The target was a DUF2508 domain-containing protein from Eubacteriales, possibly a single domain of it, with the sequence: MAIFKKEQTQKPAGEASSFTRRQLLEDLYLTKNALDTAYANFEAVVDPDLIDCYTYEIYSVQKRYKFLLEQAKQMDLQTFF

The starting binder was an antibody Fv with the following heavy chain (HC) and light chain (LC) variable domains: VH: QVQLKQSDAELVKPGASVKISCKASGYTFTDYYLHWVKQKPEQGLDWIGYINPDDGTAKYNEKFKDKVTLTADKSSSTASMHLNSLTSEDSAVYFCKRPEIFSEYWGQGTTLTVSS VL: DILMTQSHKFMSTSVGDRVSITCKASQDDDTILAWYQQKPGRSPKVLIYSETLRNTGVPDRFTGSGSGTDFTLTISNVQSEDLTDYFCQQSDSNSATFGVGTKLELK

Folding the sequences together gives this model.
């Protein structure tokens, strides 16, 4: 029978909370940068197929960004400075 | 485009009260908290508190709770900071700010000078 | 209350140098750290948030590092426009606390 190690039961509550909030904040940051990049790519092209490609990408990233912003409100991250 | 436009500089006498305003535009005012910050010359920044414009609830740094009252007016999309019983220690530049996680925006700052 | 300590109020450097600005928190808590730049007469501008993440439009020469209680903003290849004030700042759902700032000056 396997013996359970204690290292998984001793994580700091504050650090665990910060890590969870940090992951959402990081996802927001990365998705915002992806959106900015998608807009830049859209503005840089003239080919109709590439225009359509980047248009769909912008829409996709916008939906992900909106989802993450709603998660931030539910985690009370809107009170952070 | 998002903007936070603060009221003009104020020159006031000790013992008076003052109201500093922050008018929001380019976004839905009630969706975002607003923070207030104090900056004295050649000193760091002091966090004053925040307000939730949706329900008017505020949180204060203990250092400022007897000095400051935060309010928000949904109809004008304007947050206000009321400072009472002014002294020379209240002379500073005051900023309003939208939270970092929602794409940070700062007001231009309002200079308050308390002079006898 | 968490205290944020920037041990150097002033630092002298030259254009092209590498400089490191330090910030120490009084305790390792459930908080998130940012680095701000402020030019005279202007509002602060976030450079780095969540310890290491560069804000949009911030040059690659700015790097955030550290964890726990010890944090560093490193500026490689210092430019003349970088000779201004830098603050660390941490926050949680209840509060925000700033370091006193470090002014970079021309040597």
């Amino acid at each position: 029978m396997a013996i359970f190690k204690k290292e998984q039961t001793q994580k700091p509550a504050g650090e665990a909370s910060s890590f969870t909030r940090r992951q959402l904040l990081e996802d927001l940051y990365l998705t915002k940068n992806a959106l900015d990049t998608a807009y830049a790519n859209f503005e840089a092209v003239v080919d109709p197929d590439l225009i359509d490609c980047y248009t769909y990408e912008i829409y996709s990233v916008q939906k992900r960004y909106k989802f993450l912003l709603e998660q931030a409100k539910q985690m009370d991250l809107q009170t952070f400075f | 485009q998002v903007q936070l436009k603060q009221s003009d500089a104020e020159l006031v006498k000790p013992g008076a009260s003052v109201k500093i305003s922050c008018k929001a535009s380019g976004y839905t005012f009630t969706d975002y908290y607003l923070h207030w910050v104090k900056q004295k010359p050649e000193q760091g920044l002091d966090w004053i508190g925040y307000i939730n414009p949706d329900d008017g609830t505020a949180k204060y740094n203990e250092k400022f709770k007897d000095k400051v009252t935060l309010t928000a007016d949904k109809s004008s999309s304007t947050a206000s900071m009321h400072l009472n019983s002014l002294t020379s220690e209240d002379s500073a530049v005051y900023f309003c700010k939208r939270p970092e996680i929602f794409s940070e925006y700062w007001g231009q700052g309002t200079t308050l000078t308390v002079s006898s | 209350d968490i205290l944020m300590t920037q041990s150097h109020k002033f630092m002298s450097t030259s254009v092209g140098d590498r400089v490191s600005i330090t910030c120490k928190a009084s305790q390792d808590d459930d908080t998130i750290l940012a680095w701000y730049q402020q030019k005279p007469g202007r509002s602060p501008k976030v450079l780095i948030y969540s310890e290491t993440l560069r804000n949009t439009g911030v040059p690659d020469r700015f790097t955030g590092s550290g964890s726990g209680t010890d944090f560093t903003l490193t500026i490689s290849n210092v430019q003349s426009e970088d000779l201004t004030d830098y603050f660390c700042q941490q926050s949680d759902s209840n509060s925000a606390t700033f370091g006193v700032g470090t002014k970079l000056e021309l040597k």

The site comprised a helical face, including R21, R22, L25, E26, Y29 and N33, and the C-terminal stretch from D76 to F81. The LC lay along the helix, where LC D30 and LC E51 formed salt bridges with R21 and R22, respectively. F81 sat between the two antibody domains, surrounded by HC H35, HC V37, HC W47, HC K97, HC W106, LC Q89, LC A96 and LC F98. Antibody residues are numbered sequentially along each chain and marked HC or LC; unmarked residues belong to the target.

All structures and binding effects described here, however plausible, were computed and not measured. Each mutant was built on and compared with the best design so far, termed the template, which was initially the starting Fv.

HC I101V reduced predicted binding. The isoleucine, in CDR-H3, had rested against L25, whereas the mutant could not be placed on the target with confidence. Valine is one carbon shorter and may have fallen short of this hydrophobic contact, although no reliable structure supported that inference.

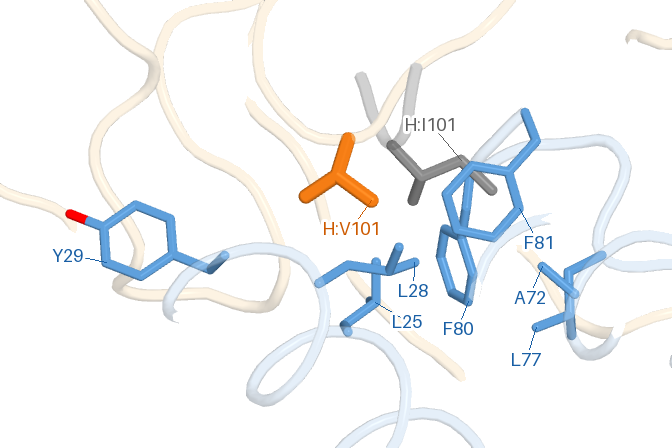
HC I101V with target L25, L28, Y29 and neighbouring residues; in the close-ups, old side chains are gray, new ones orange and target residues blue. Throughout, dashed lines are the polar contacts of just the one model drawn; some don't hold up in repeat predictions, and the text doesn't count them.

The CDR-L3 mutation LC D92S gave a poorer predicted binder. The aspartate had only grazed T79 and F80, and the serine mutant had no dependable pose. Such marginal contacts did not explain the loss.

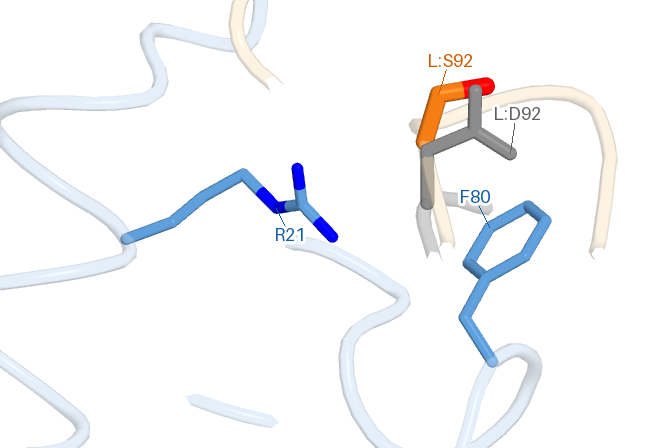
LC D92S with target R21 and F80.

Predicted affinity was lower for LC E51A/D92Y, whose position on the target was also uncertain. The pair removed the CDR-L2 carboxylate that had bridged to R22 and put a bulky ring at the edge of T79 and F80. Either change could have been responsible.

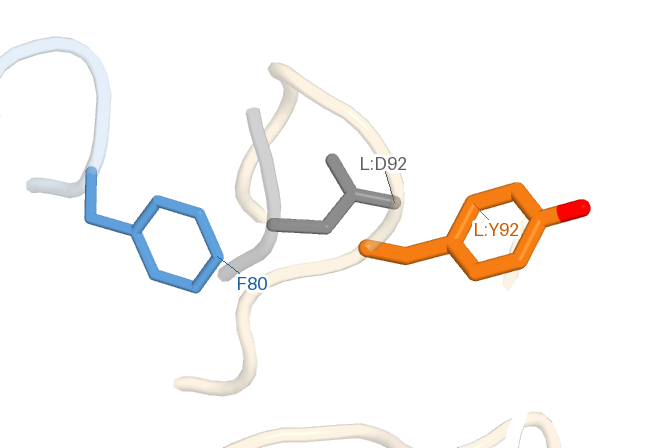
LC D92Y near target F80, with the mutant laid onto the template's pose.

With HC Y33K/Y50F, predicted affinity decreased. In CDR-H1, the tyrosine had contacted Q78 and T79; the lysine formed a salt bridge with D76 and a hydrogen bond to T79. In CDR-H2, HC F50 retained the contact with T79 and added F80. However, the pose shifted, and F81 lost contact with HC H35, HC V37 and HC W47. The new polar bonds apparently did not compensate for disturbing its pocket.

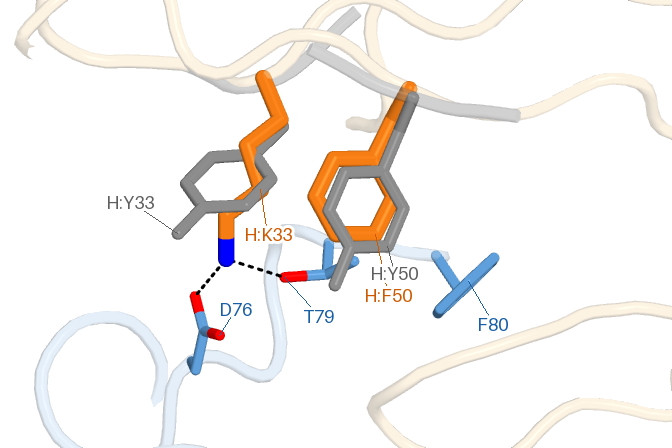
HC Y33K/Y50F with target D76, T79 and F80, with the template laid onto the new pose.

LC D30F was a poorer predicted binder. The CDR-L1 salt bridge to R21 gave way to a glancing contact with R22, and although LC T31 gained F80, the backbone hydrogen bond from LC R54 to Y29 disappeared. A carboxylate probably suited this arginine-bearing patch better than an uncharged ring.

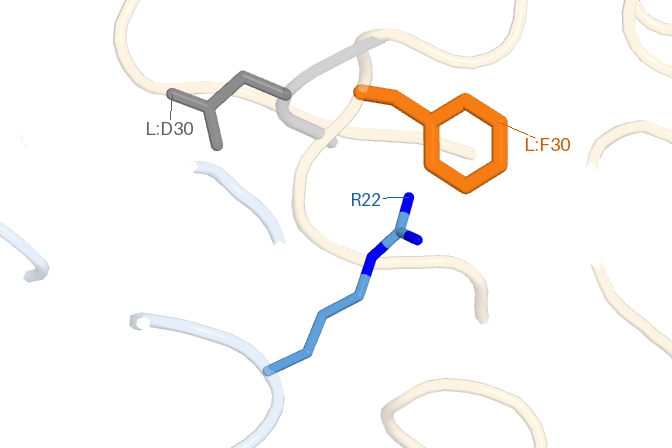
LC D30F beside target R22, with the template laid onto the new pose.

Predicted binding was greatly reduced by HC D31N/S103T. Both positions had been peripheral, HC D31 in CDR-H1 brushing K73 and Q78, and HC S103 in CDR-H3 brushing K32. No trustworthy pose emerged for the mutant. Removing a negative charge near K73 may have mattered, but the contacts did not account for so large an effect.

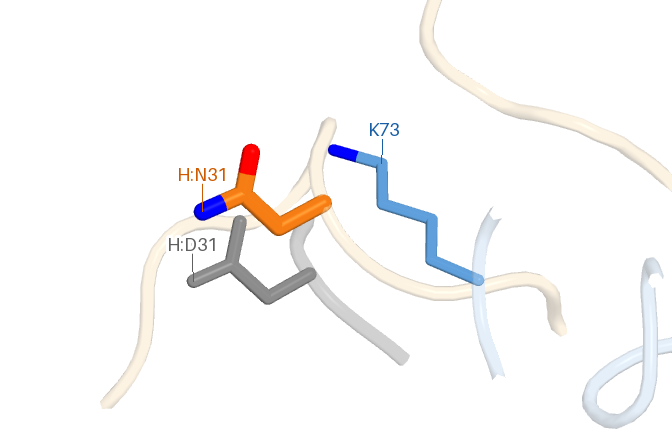
HC D31N near target K73.

For LC D29E/S50Y, predicted affinity was lower. Neither acid at LC position 29, in CDR-L1, engaged the target consistently. In CDR-L2, the serine had lightly touched R22 and L25, while the tyrosine lay against L25, E26 and Y29. The pair thus added contact without benefit, perhaps because the ring crowded the helix.

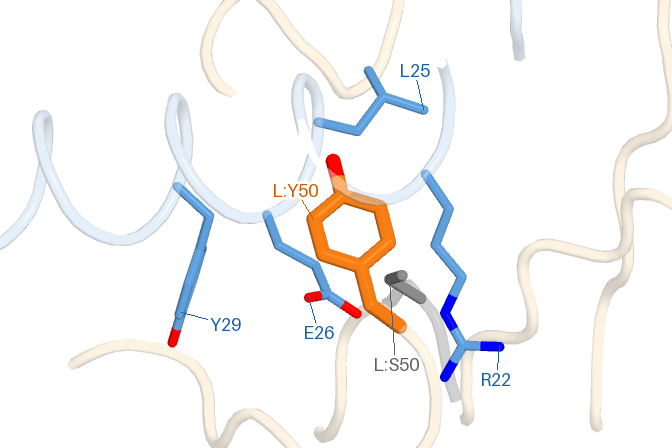
LC S50Y with target R22, L25, E26 and Y29.

LC E51A on its own decreased predicted affinity. Alanine made no lasting contact in place of the R22 salt bridge, and the pose moved: HC P99 met T79 and F80, while F81 parted from HC H35, HC V37 and HC W47. This suggested that the charge pair helped to orient the whole Fv, with consequences well beyond CDR-L2.

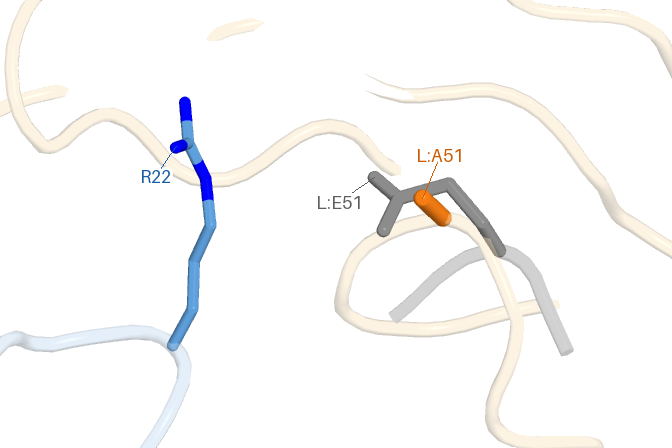
LC E51A beside target R22.

HC F102I produced a poorer predicted binder. This CDR-H3 phenylalanine had had no consistent partner on the target. The isoleucine reached Y29 and K32, but LC L53 lost its contact with Y29, so the new packing may merely have displaced a more useful interaction.

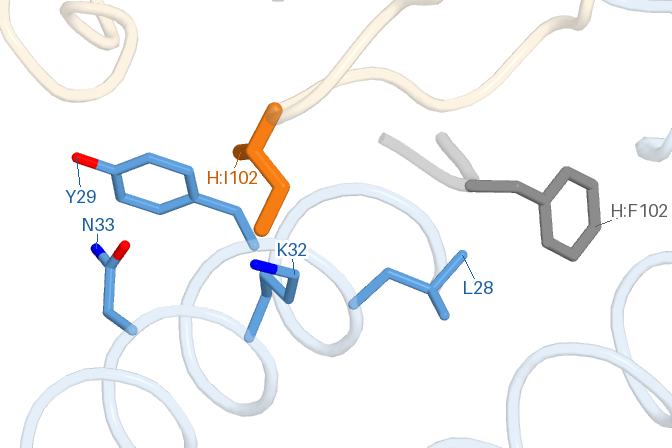
HC F102I with target L28, Y29, K32 and N33, with the template laid onto the new pose.

Predicted binding was reduced in LC T31D/E51Q, and the complex could not be modelled confidently. Both original residues had engaged R22, LC T31 of CDR-L1 through a backbone hydrogen bond and LC E51 through its charge. Glutamine cannot form a salt bridge, so the result was consistent with LC E51A, although the new aspartate may also have contributed.

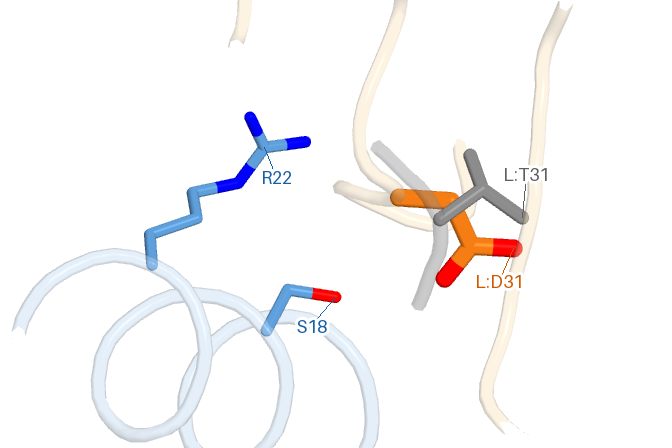
LC T31D near target S18 and R22, with the mutant laid onto the template's pose.

HC E100M/LC A96V improved predicted binding. The CDR-H3 glutamate had made no stable contact, whereas methionine packed against Y29 and F81 and formed a backbone-to-backbone hydrogen bond with F81. In CDR-L3, valine kept the F81 contact with a larger side chain. HC I101 and LC S50 also gained Y29, and HC I101 made a backbone hydrogen bond to Y65, while the HC Y33 contact with T79 and the LC R54 bond to Y29 were lost. More nonpolar surface around the target's aromatic rings was a likely explanation, though neither mutation was tested alone. This mutant became the template.

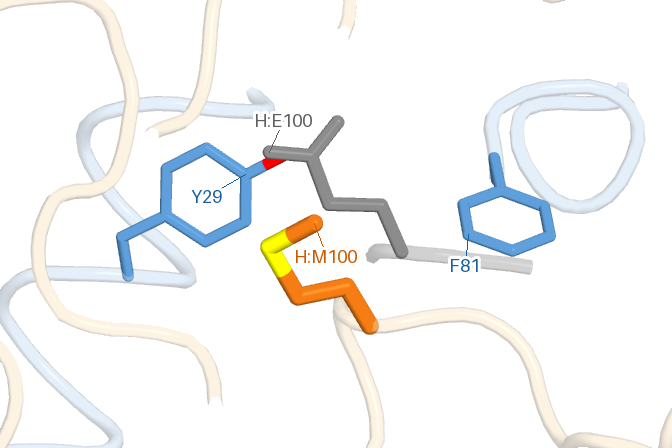
HC E100M with target Y29 and F81.

Predicted affinity decreased with LC I32V/Y49W. The CDR-L1 isoleucine had spanned R22, L25 and F80, but valine reached only F80. At LC position 49, in the framework, tryptophan kept the tyrosine's contact with Y29 and added L25, and LC S50 gained a hydrogen bond to R22. Meanwhile, HC M100 lost its packing with F81, and HC I101 its interactions with Y29 and Y65. Shortening a residue that linked the helix to the C-terminus may have loosened the interface.

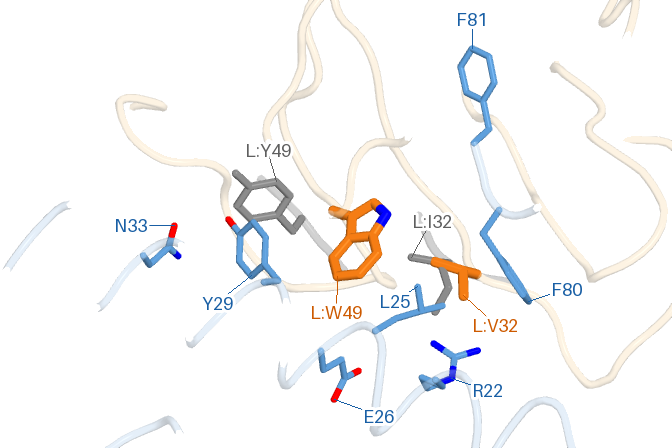
LC I32V/Y49W with target R22, L25, Y29, F80, F81 and their neighbours.

LC Y49W/N55D left predicted binding essentially unchanged. Tryptophan again covered L25 and Y29. The CDR-L2 asparagine had only skimmed N33, whereas aspartate formed a salt bridge with K32 and a hydrogen bond to Y29. These gains were possibly offset elsewhere, as HC I101 and LC S50 lost Y29 and LC T56 lost a hydrogen bond to D36. The template was retained.

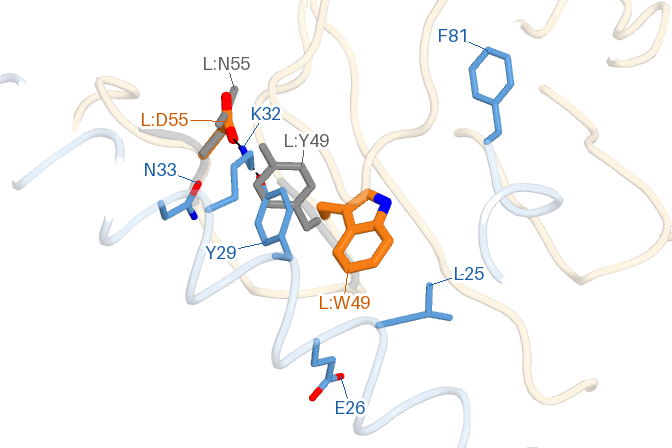
LC Y49W/N55D with target L25, Y29, K32, N33 and nearby residues.

HC S103F was a poorer predicted binder. The serine had been in slight contact with K32 and Y65, and phenylalanine packed against Y65. However, HC M100 exchanged Y29 and F81 for L77 and Q78, and HC I101 lost its backbone bond to Y65. The ring appeared to have rearranged CDR-H3 at the expense of its central contacts.

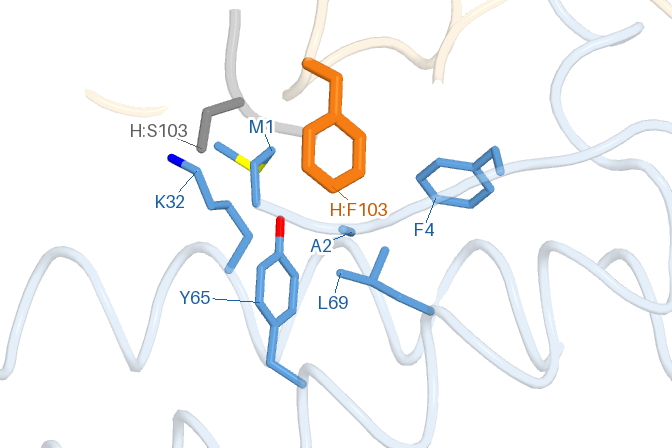
HC S103F with target K32, Y65, L69 and the N-terminal M1, A2 and F4.

Predicted affinity was higher with HC Y32V. Tyrosine and valine at this CDR-H1 position both made only marginal contact with Q78. Elsewhere, LC S50 gained a hydrogen bond to R22 and HC I101 lost L77. The local contacts offered no explanation, so the effect may have been indirect. The mutation was carried forward into the template.

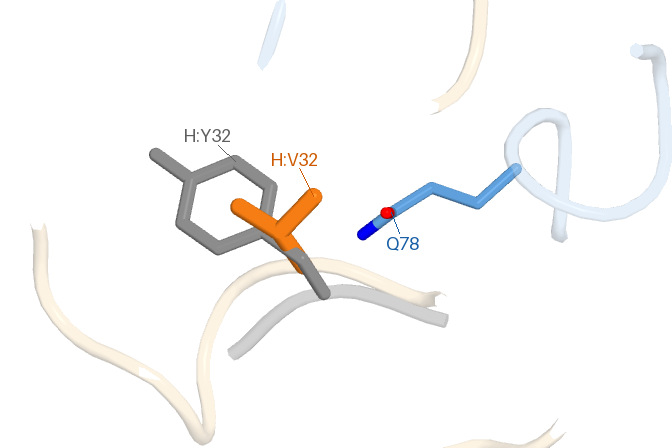
HC Y32V beside target Q78.

LC Y49W/R54L increased predicted affinity. The tyrosine had contacted Y29 and hydrogen bonded to K32; tryptophan instead lay against L25 and Y29 and hydrogen bonded to the backbone of F81. In CDR-L2, leucine preserved the arginine's backbone bond to N33. HC I101 regained L77, HC S103 bonded to D36 and LC L53 made a backbone bond to Y29, while LC S50 lost Y29 and LC T56 lost D36. The indole may have helped to tie the helix to the C-terminus, but its two earlier pairings had brought no gain, and it could not be credited alone. Both mutations entered the template.

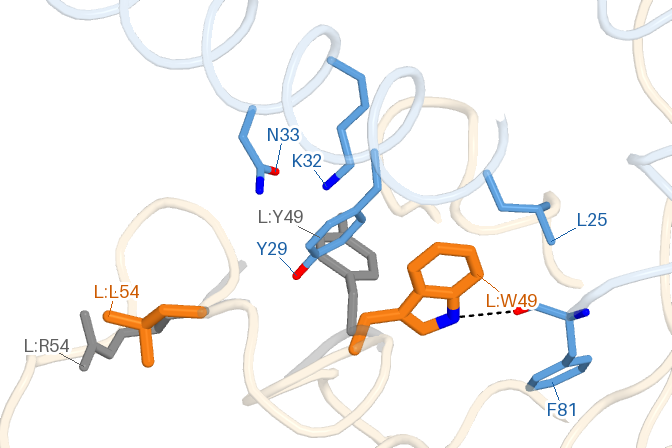
LC Y49W/R54L with target L25, Y29, K32, N33 and F81.

HC Y50R/LC L53F gave a far poorer predicted binder. Arginine only grazed D76 and T79, where the tyrosine had packed against T79. In CDR-L2, leucine had contacted E26, Y29 and L30, whereas phenylalanine exchanged L30 for L25 and lost the backbone bond to Y29. HC M100 also lost Y29, HC S103 lost D36 and LC I32 lost R22. Packing was apparently disturbed on both sides of the site, despite new hydrogen bonds from LC L54 and LC T56.

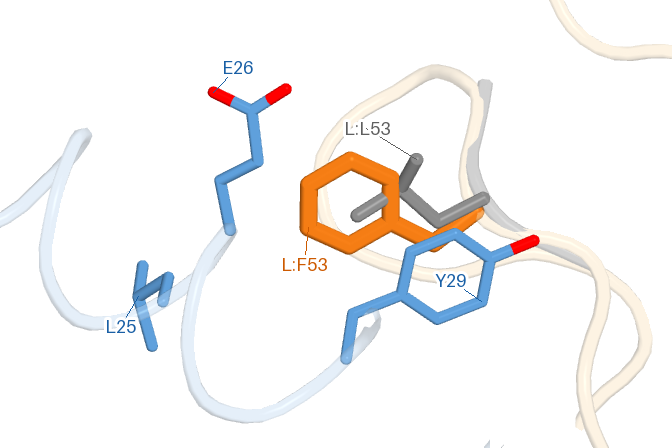
LC L53F with target L25, E26 and Y29, with the template laid onto the new pose.

The best design overall combined HC Y32V/E100M with LC Y49W/R54L/A96V. It was a far better predicted binder than the starting Fv, and its interface was modelled with confidence. Its sequence was: VH: QVQLKQSDAELVKPGASVKISCKASGYTFTDVYLHWVKQKPEQGLDWIGYINPDDGTAKYNEKFKDKVTLTADKSSSTASMHLNSLTSEDSAVYFCKRPMIFSEYWGQGTTLTVSS VL: DILMTQSHKFMSTSVGDRVSITCKASQDDDTILAWYQQKPGRSPKVLIWSETLLNTGVPDRFTGSGSGTDFTLTISNVQSEDLTDYFCQQSDSNSVTFGVGTKLELK

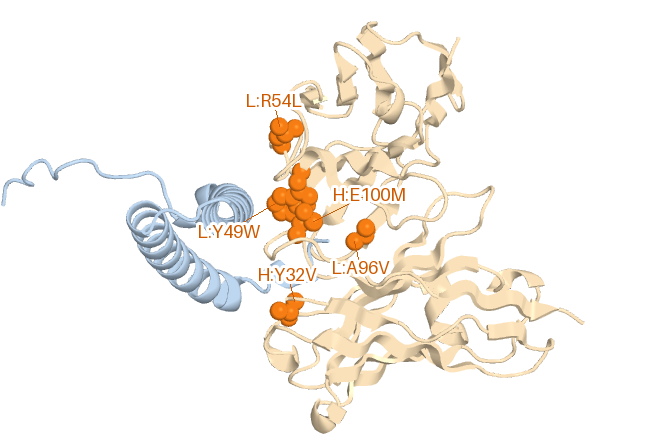
The final complex, with the target in pale blue, the binder in pale orange and side chains that differ from the start as orange spheres.

Taken together, the predictions favored a binder that enclosed F81 in a largely hydrophobic pocket between its domains, lined by HC V37, HC W47, HC W106 and LC F98, with methionine at HC 100 and valine at LC 96. Along L25 and Y29 they favored nonpolar side chains of suitable reach, namely isoleucine at LC 32, tryptophan at LC 49 and leucine at LC 53, although these were varied only in pairs. The neighbouring CDR-H3 did best with isoleucine at HC 101 and phenylalanine at HC 102. Acidic residues were preferred at LC 30 and LC 51, both of which paired with R22 in the final model, and the tyrosines at HC 33 and HC 50 were best retained against Q78 and T79.

The predictions argued against removing either acid, shortening the isoleucines, replacing LC D92, or putting aromatic rings at LC 50 and HC 103, where small serines could hydrogen bond to the helix. New contacts, even salt bridges, brought no predicted benefit when they came with a loss of packing around F81 or Y29.